The site on ribosome hibernation promoting factor poses a problem of mixed chemistry. Its exposed strands set greasy side chains among acidic and basic ones, so a nanobody must cover nonpolar surface without stranding a charge. None of the binders here has been made or assayed, and their structures and binding effects are all predictions.

Target sequence: MQITIRGHHLSITPAIEENIRDRFTQMTKHIDQVNSMQVKLSKDHQLDKRSKKGSANHIAEAIVRLPGIELFAQASADDMYNAITKLTDKLKRQLDKHRKMQLDYQPMEILAT

Starting nanobody: QVQLQESGGGLVQAGGSLRLSCAASGSVSSIAAMGWYRQAPGKQREFVAISLSLMPDYAGSVKGRFTISRDNAKNTVYLQMNSLEPEDTAVYYCNVRQGDDDYWGQGTQVTVSA

Predicted complex (target, then binder):
Amino acid sequence: MQITIRGHHLSITPAIEENIRDRFTQMTKHIDQVNSMQVKLSKDHQLDKRSKKGSANHIAEAIVRLPGIELFAQASADDMYNAITKLTDKLKRQLDKHRKMQLDYQPMEILAT
Amino acid sequence: QVQLQESGGGLVQAGGSLRLSCAASGSVSSIAAMGWYRQAPGKQREFVAISLSLMPDYAGSVKGRFTISRDNAKNTVYLQMNSLEPEDTAVYYCNVRQGDDDYWGQGTQVTVSA
């Protein structure tokens, strides 16, 4: 399984890298085929509409590629480890929903308006 | 709430170009995912492109021909469509995802004639 981790104007520490690899491995341990996972981390440059306060200025984004589908998520927090946790929680929900839909065969309902 | 307005669709000959725009109004986060899906008659809605705040991604069938870009100051996402093919004929829908919310525009028709 290949996980690509990049910083956008940010150095990735070994501790952050290990945290991402551990969480993503646990998130996907029951999934037979994950083609690739890409994770990008950033700080500060993603808050163009935010004012000043101690805001959620750590951003984590990911693309998880499965056969025939791409899953996307992003999360922000006041701390990079919390941002990564929120990110994996969002991806886990999408992964669980994807598995359920394949078992039940119901078209995903996309909300209009 | 977020309201989306697509524009820029129309009729174009194969090989031509169009640029779609989607202006979002309301409470749009700067880290919202903004993108495009399309639906041809009798087919399922399919993914075209998405602009996350840090990275774009594309469906394989449009990679290299379509480019997504975003203007956060205007809360607007653009889809530059080059080298259009008749198979690109569809209604193109703007999509914004923020938190658990998923917003869709009403769509703009793109028709590519041979």
């Amino acid at each position: 399984m290949q996980i690509t981790i990049r910083g956008h104007h940010l150095s990735i520490t070994p501790a952050i890298e290990e945290n991402i690899r551990d969480r993503f491995t646990q998130m996907t341990k029951h999934i037979d085929q994950v083609n690739s996972m890409q994770v990008k981390l950033s700080k500060d440059h993603q808050l163009d509409k935010r004012s000043k306060k101690g805001s959620a200025n750590h951003i984590a984004e990911a693309i998880v590629r499965l056969p025939g589908i791409e899953l996307f998520a992003q999360a922000s927090a006041d701390d990079m480890y919390n941002a990564i946790t929120k990110l994996t929680d969002k991806l886990k929900r999408q992964l669980d929903k994807h598995r359920k839909m394949q078992l039940d065969y119901q078209p995903m309902e996309i909300l209009a308006t | 709430q977020v309201q989306l307005q697509e524009s820029g669709g129309g009729l174009v000959q194969a090989g031509g170009s169009l640029r779609l725009s989607c202006a979002a109004s309301g409470s749009v986060s700067s880290i919202a995912a903004m993108g495009w899906y399309r639906q041809a008659p009798g087919k399922q809605r399919e993914f075209v492109a998405i602009s996350l705040s840090l990275m774009p991604d594309y469906a394989g069938s449009v990679k290299g021909r379509f480019t997504i870009s975003r203007d956060n100051a205007k809360n607007t996402v653009y889809l530059q469509m080059n080298s259009l093919e008749p198979e690109d004929t569809a209604v193109y829908y703007c999509n914004v995802r923020q938190g658990d919310d998923d917003y869709w525009g009403q769509g703009t028709q793109v028709t590519v004639s041979a």

Residues are numbered sequentially along each chain, without an antibody scheme. Every design makes swaps in the incumbent, the best binder so far, and is compared with it. CDR1, CDR2 and CDR3 are the binder's variable loops.

What do D100E and D102A do in CDR3?

Result: Predicted binding is essentially unchanged, and the starting design remains the incumbent. Binder D100 forms a salt bridge with target R93, while binder D102 only grazes target L111. Glutamate preserves the charge, but the variant cannot be placed reliably enough to tell whether the bridge survives.

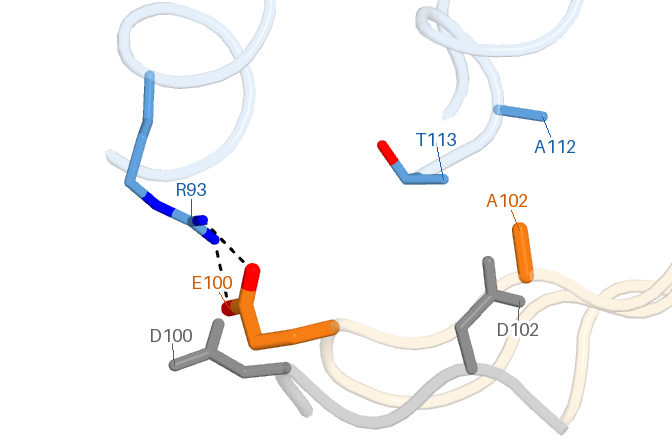
D100E and D102A near target R93, A112 and T113, with old side chains gray, new ones orange and target residues blue. The close-ups each come from a single predicted structure, whose polar contacts are dashed; the text goes by what most predictions agree on, which may be fewer bonds.

How does CDR2 take L52R with L54S?

Result: The design ranks worse. Both leucines rest against target E61, and binder L54 also covers target K40, S42 and I59. Serine offers much less nonpolar surface, a possible cost, though the new pose is uncertain.

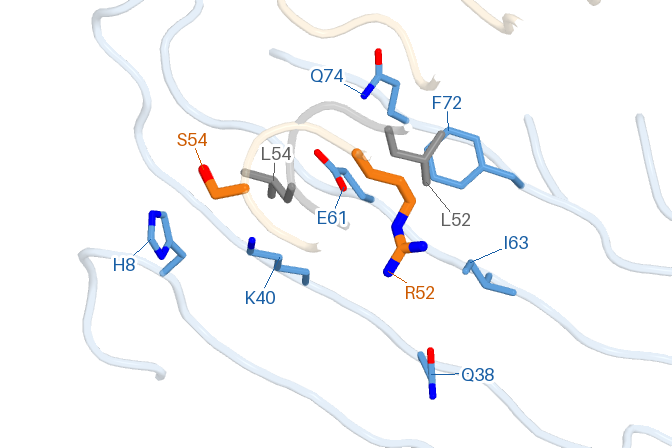
L52R and L54S near target K40, E61 and I63.

What about S30R in CDR1 with D100L in CDR3?

Result: The predicted effect is negative. Binder S30 has little contact to lose, whereas leucine cannot reproduce binder D100's bridge to target R93. Without a dependable pose, the cause stays open.

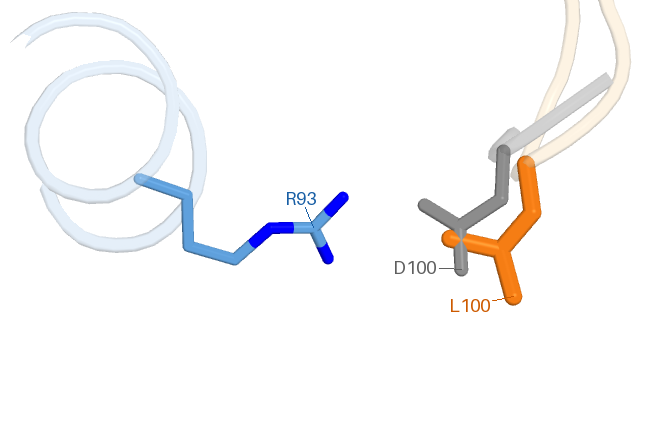
D100L overlaid on the earlier pose, beside target R93.

Suppose the CDR2 swaps are L52N and L54V?

Result: The design ranks about level, and the incumbent stays. Valine may preserve some of binder L54's nonpolar contact, but this pose is also unresolved, and both positions differ from the arginine and serine pairing.

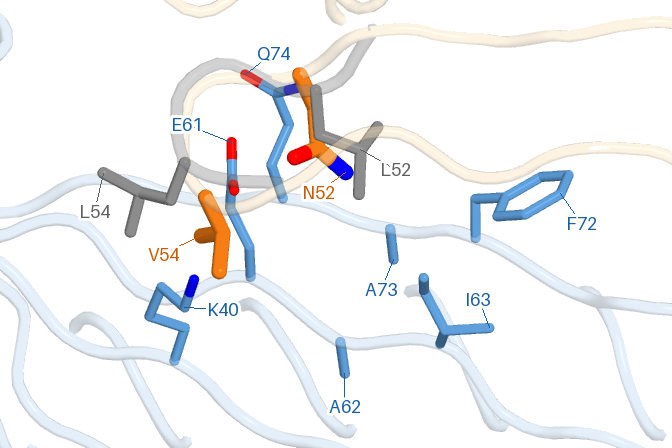
L52N and L54V overlaid on the earlier pose, near target K40, E61 and I63.

What follows from S53Y in CDR2 and R97M in CDR3?

Result: Predicted binding is improved, making this the incumbent. Binder Y53 trades serine's hydrogen bonds to target E61 for packing against target H8 and E61. Binder M97 settles against target F72, which arginine only brushed; a flexible, nonpolar chain plausibly suits that ring. The pose shifts, with binder L54 and M55 losing some packing, binder G99 gaining backbone hydrogen bonds to target Q74 and K90, and binder D100 pairing with target K86.

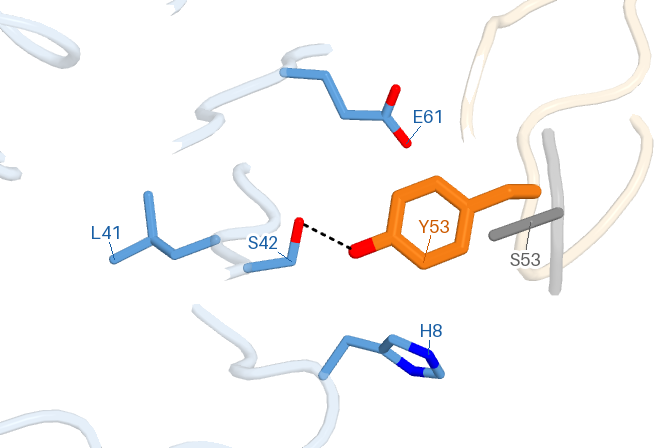
S53Y near target H8, S42 and E61, with the old binder overlaid on the new pose.

How do L52G and D57F fare in CDR2?

Result: This design is far more likely to bind, by the model, and takes over as incumbent. Binder D57 bridged to target R65 but sat near the like-charged target E70. Phenylalanine removes that conflict and lies against target K40, I63 and F72. Glycine gives up leucine's packing against target E61 and I63, perhaps making room as the pose shifts again. Binder A33 and F47 gain contact with target F72 and I63, respectively. The two swaps' contributions cannot be separated.

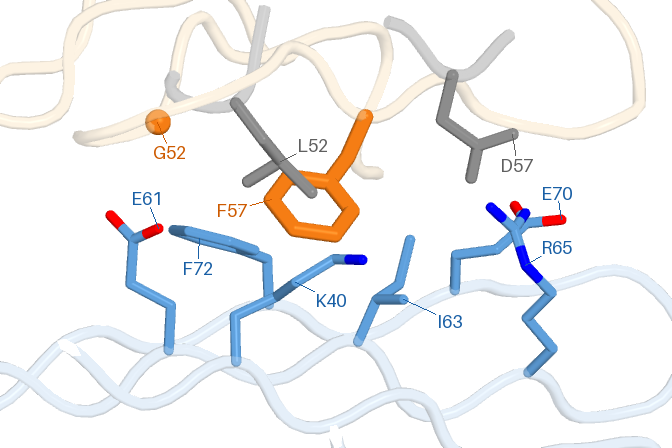
L52G and D57F near target K40, I63, R65, E70 and F72.

Where do I31K in CDR1 and A59V in CDR2 lead?

Result: The design ranks far worse. Binder K31 keeps isoleucine's contacts with target I59 and Q74 and adds a salt bridge to target D44. Binder V59 meets target E70 more fully than alanine. These apparent gains do not explain the drop.

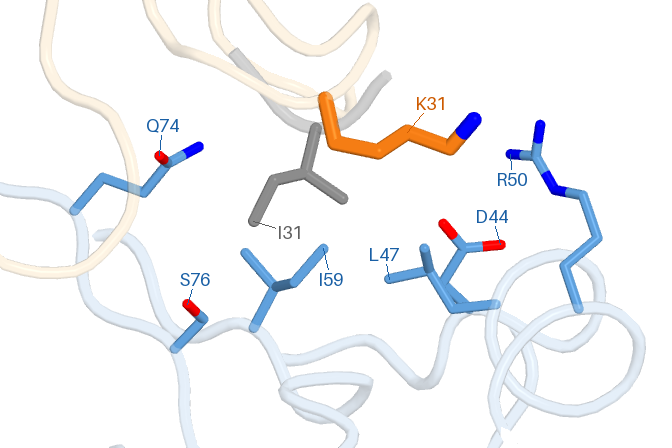
I31K near target D44, I59 and Q74.

And P56T with A59K, both in CDR2?

Result: The predicted effect is positive, and this becomes the incumbent. Where alanine hardly reached the target, binder K59 forms a salt bridge with target E70 and a hydrogen bond to the backbone of target G68. Binder L54 gains contacts along target K40, L41 and S42, though binder F57 leaves target F72. Lysine's charge match is a plausible cause. Position 56 makes no lasting contact either way, but replacing proline could alter the loop.

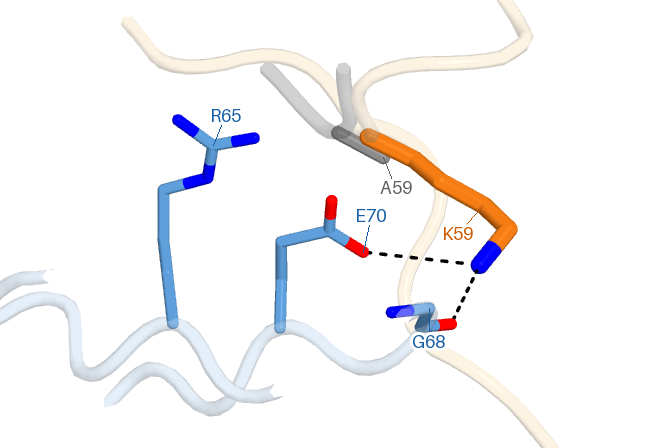
A59K near target R65, G68 and E70.

What happens with I31Q in CDR1 and G52D in CDR2?

Result: Predicted binding is greatly reduced. The binder adopts a different pose, with its D52 bridging to target R23. Binder Q31 loses isoleucine's hold on target I59 and Q74. Aspartate may be unwelcome in glycine's old place beside the acidic target E61.

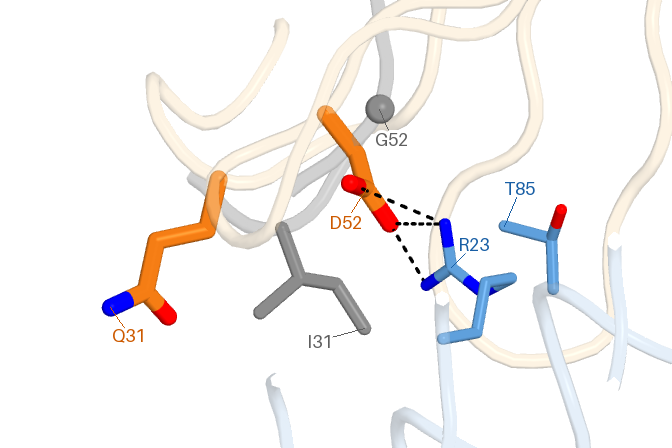
I31Q and G52D near target R23 and T85, with the old binder overlaid on the new pose.

How about S30K in CDR1 with Y53N in CDR2?

Result: By the model, this design is much less likely to bind. Binder K30, like serine, only skims the loop around target D44. Binder N53 keeps the backbone hydrogen bond to target E61 but loses the contact tyrosine now makes with target I59. Binder M55 also leaves target I63 and F72, suggesting the ring helps seat the loop.

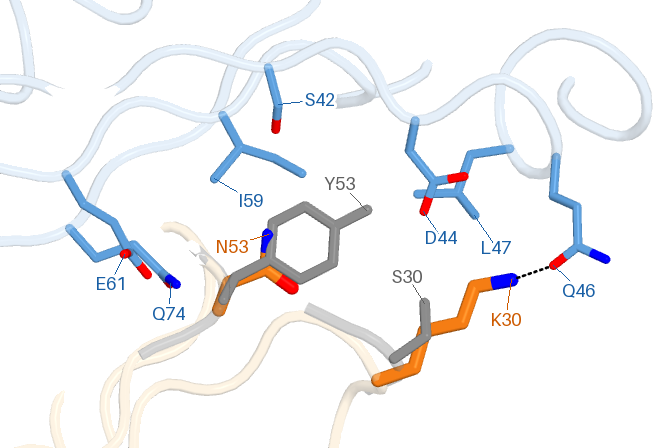
S30K and Y53N near target D44, I59 and E61.

What do I50L and K59E bring to CDR2?

Result: The predicted effect is strongly negative. Binder L50 still meets target F72, but binder E59 replaces a salt bridge with a like charge beside target E70. Repulsion is a likely contributor, although the altered shape at 50 could also help explain why binder framework residue F47 loses its packing.

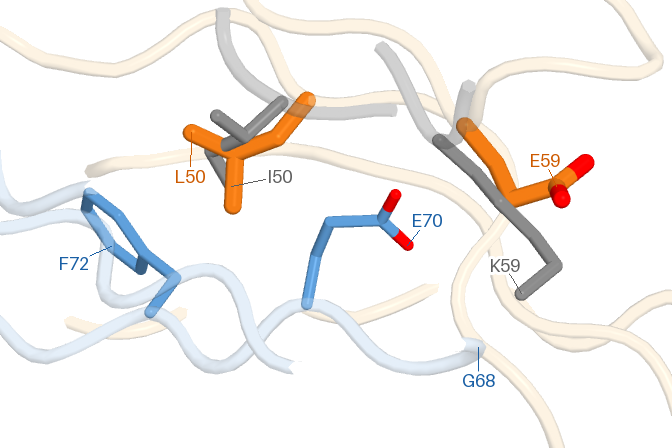
I50L and K59E near target G68, E70 and F72.

What comes of A33N in CDR1 and M97R in CDR3?

Result: The design ranks much worse. Binder N33 stays against target F72 and adds a hydrogen bond to target Q74. Binder R97 exchanges methionine's packing for a hydrogen bond to the backbone of target F72, and binder F47 leaves that ring too. The new bonds apparently cannot replace nonpolar cover.

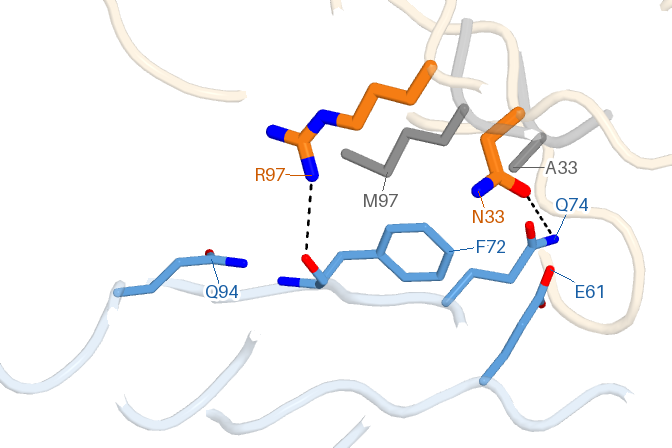
A33N and M97R near target F72 and Q74.

Where does M55K in CDR2 with Q98K in CDR3 stand?

Result: Predicted binding is sharply reduced. Binder Q98 scarcely reaches target Q74, but binder M55 spans target K40, E61, A62, I63 and F72. Burying a charge there would probably be costly, though no reliable pose shows where either lysine goes.

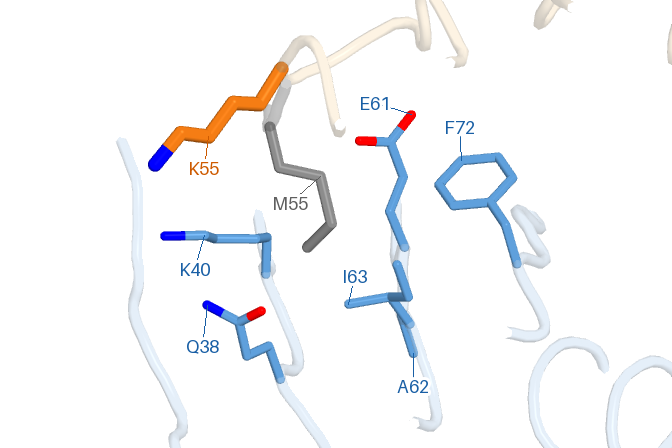
M55K near target K40, E61, I63 and F72.

How does CDR2 respond to Y53A and K59N?

Result: The model makes binding far less likely. Binder A53 keeps its backbone bond to target E61 but no longer covers target I59. Neutral binder N59 loses the links to target E70 and G68. Either loss could matter.

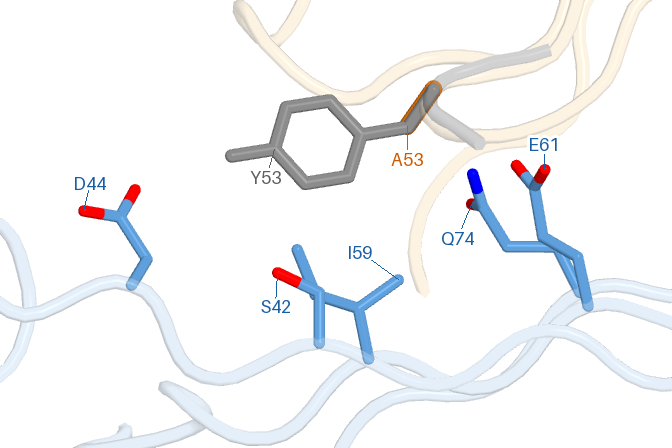
Y53A near target I59 and E61.

What of A33G in CDR1 and Q98E in CDR3?

Result: The predicted effect is large and negative. Glycine removes the methyl group that touched target F72, and binder E98 has no stable contact. Binder I31, F47 and G99 lose contacts too, so small changes may unsettle a wide area.

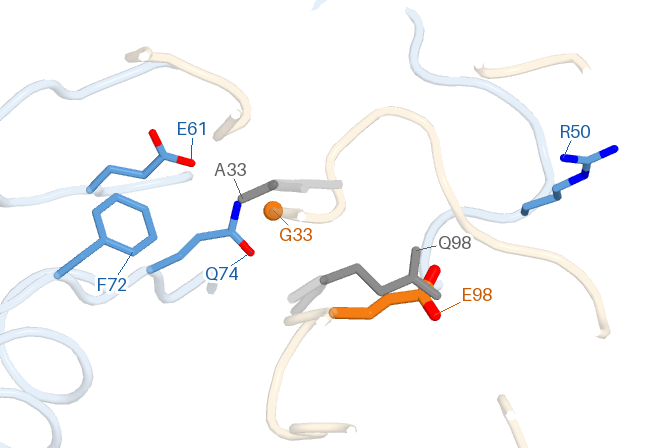
A33G and Q98E near target F72 and Q74.

What happens under Y53G in CDR2 and D100N in CDR3?

Result: This design ranks far worse. Binder G53 retains the backbone bond to target E61 but leaves target I59, and binder M55 again sheds packing. Binder N100 resembles aspartate in shape yet lacks the charge to bridge to target K86.

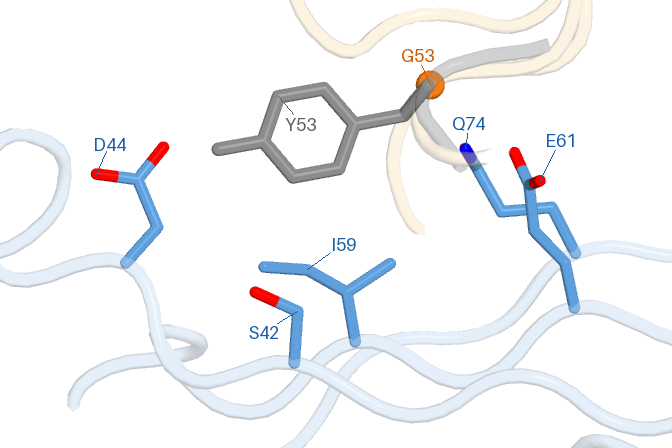
Y53G near target I59 and E61.

How do G99R and D100H play out in CDR3?

Result: Predicted binding is reduced. Binder R99 hydrogen-bonds to the backbone of target A56, replacing glycine's bonds to target Q74 and K90. Binder H100 loses the bridge to target K86. A more positive loop may suit these target lysines poorly.

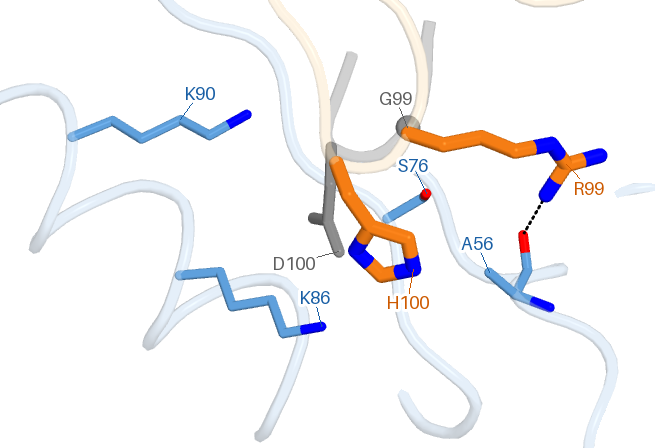
G99R and D100H near target A56, K86 and K90.

The best design overall carries L52G, S53Y, P56T, D57F, A59K and R97M. It ranks far better than the start, with a confidently predicted interface.

Final nanobody: QVQLQESGGGLVQAGGSLRLSCAASGSVSSIAAMGWYRQAPGKQREFVAISGYLMTFYKGSVKGRFTISRDNAKNTVYLQMNSLEPEDTAVYYCNVMQGDDDYWGQGTQVTVSA

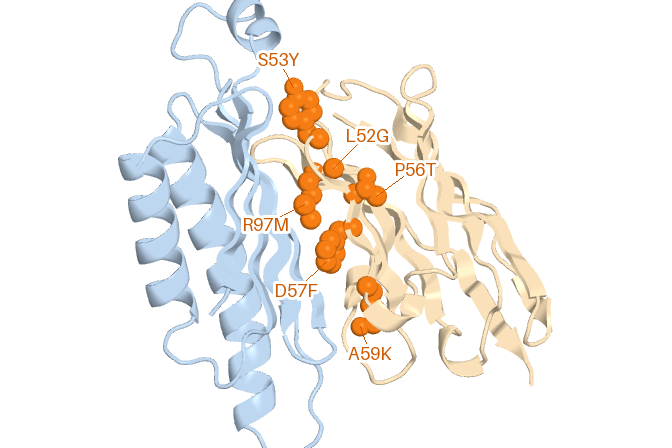
The final complex, with the target pale blue, the binder pale orange and changed side chains as orange spheres.

Because the swaps come in pairs, preferences at single positions are inferences. The predictions favor nonpolar cover over target I63 and F72, supplied by binder A33, F47, I50, M55, F57 and M97. They favor binder I31 and a bulky Y53 against target I59, with glycine at binder position 52. Binder Y53, L54 and M55 hold target E61 through backbone hydrogen bonds, and L54 also lies along target K40 to S42.

Around that core, the predictions favor matched charges, binder K59 at target E70 and binder D100 at target K86, with binder G99 bonding to target Q74 and K90. They disfavor acids beside target E70, charges at binder positions 52, 55 and 97, shrinking binder Y53, and trading nonpolar packing for an extra hydrogen bond or salt bridge.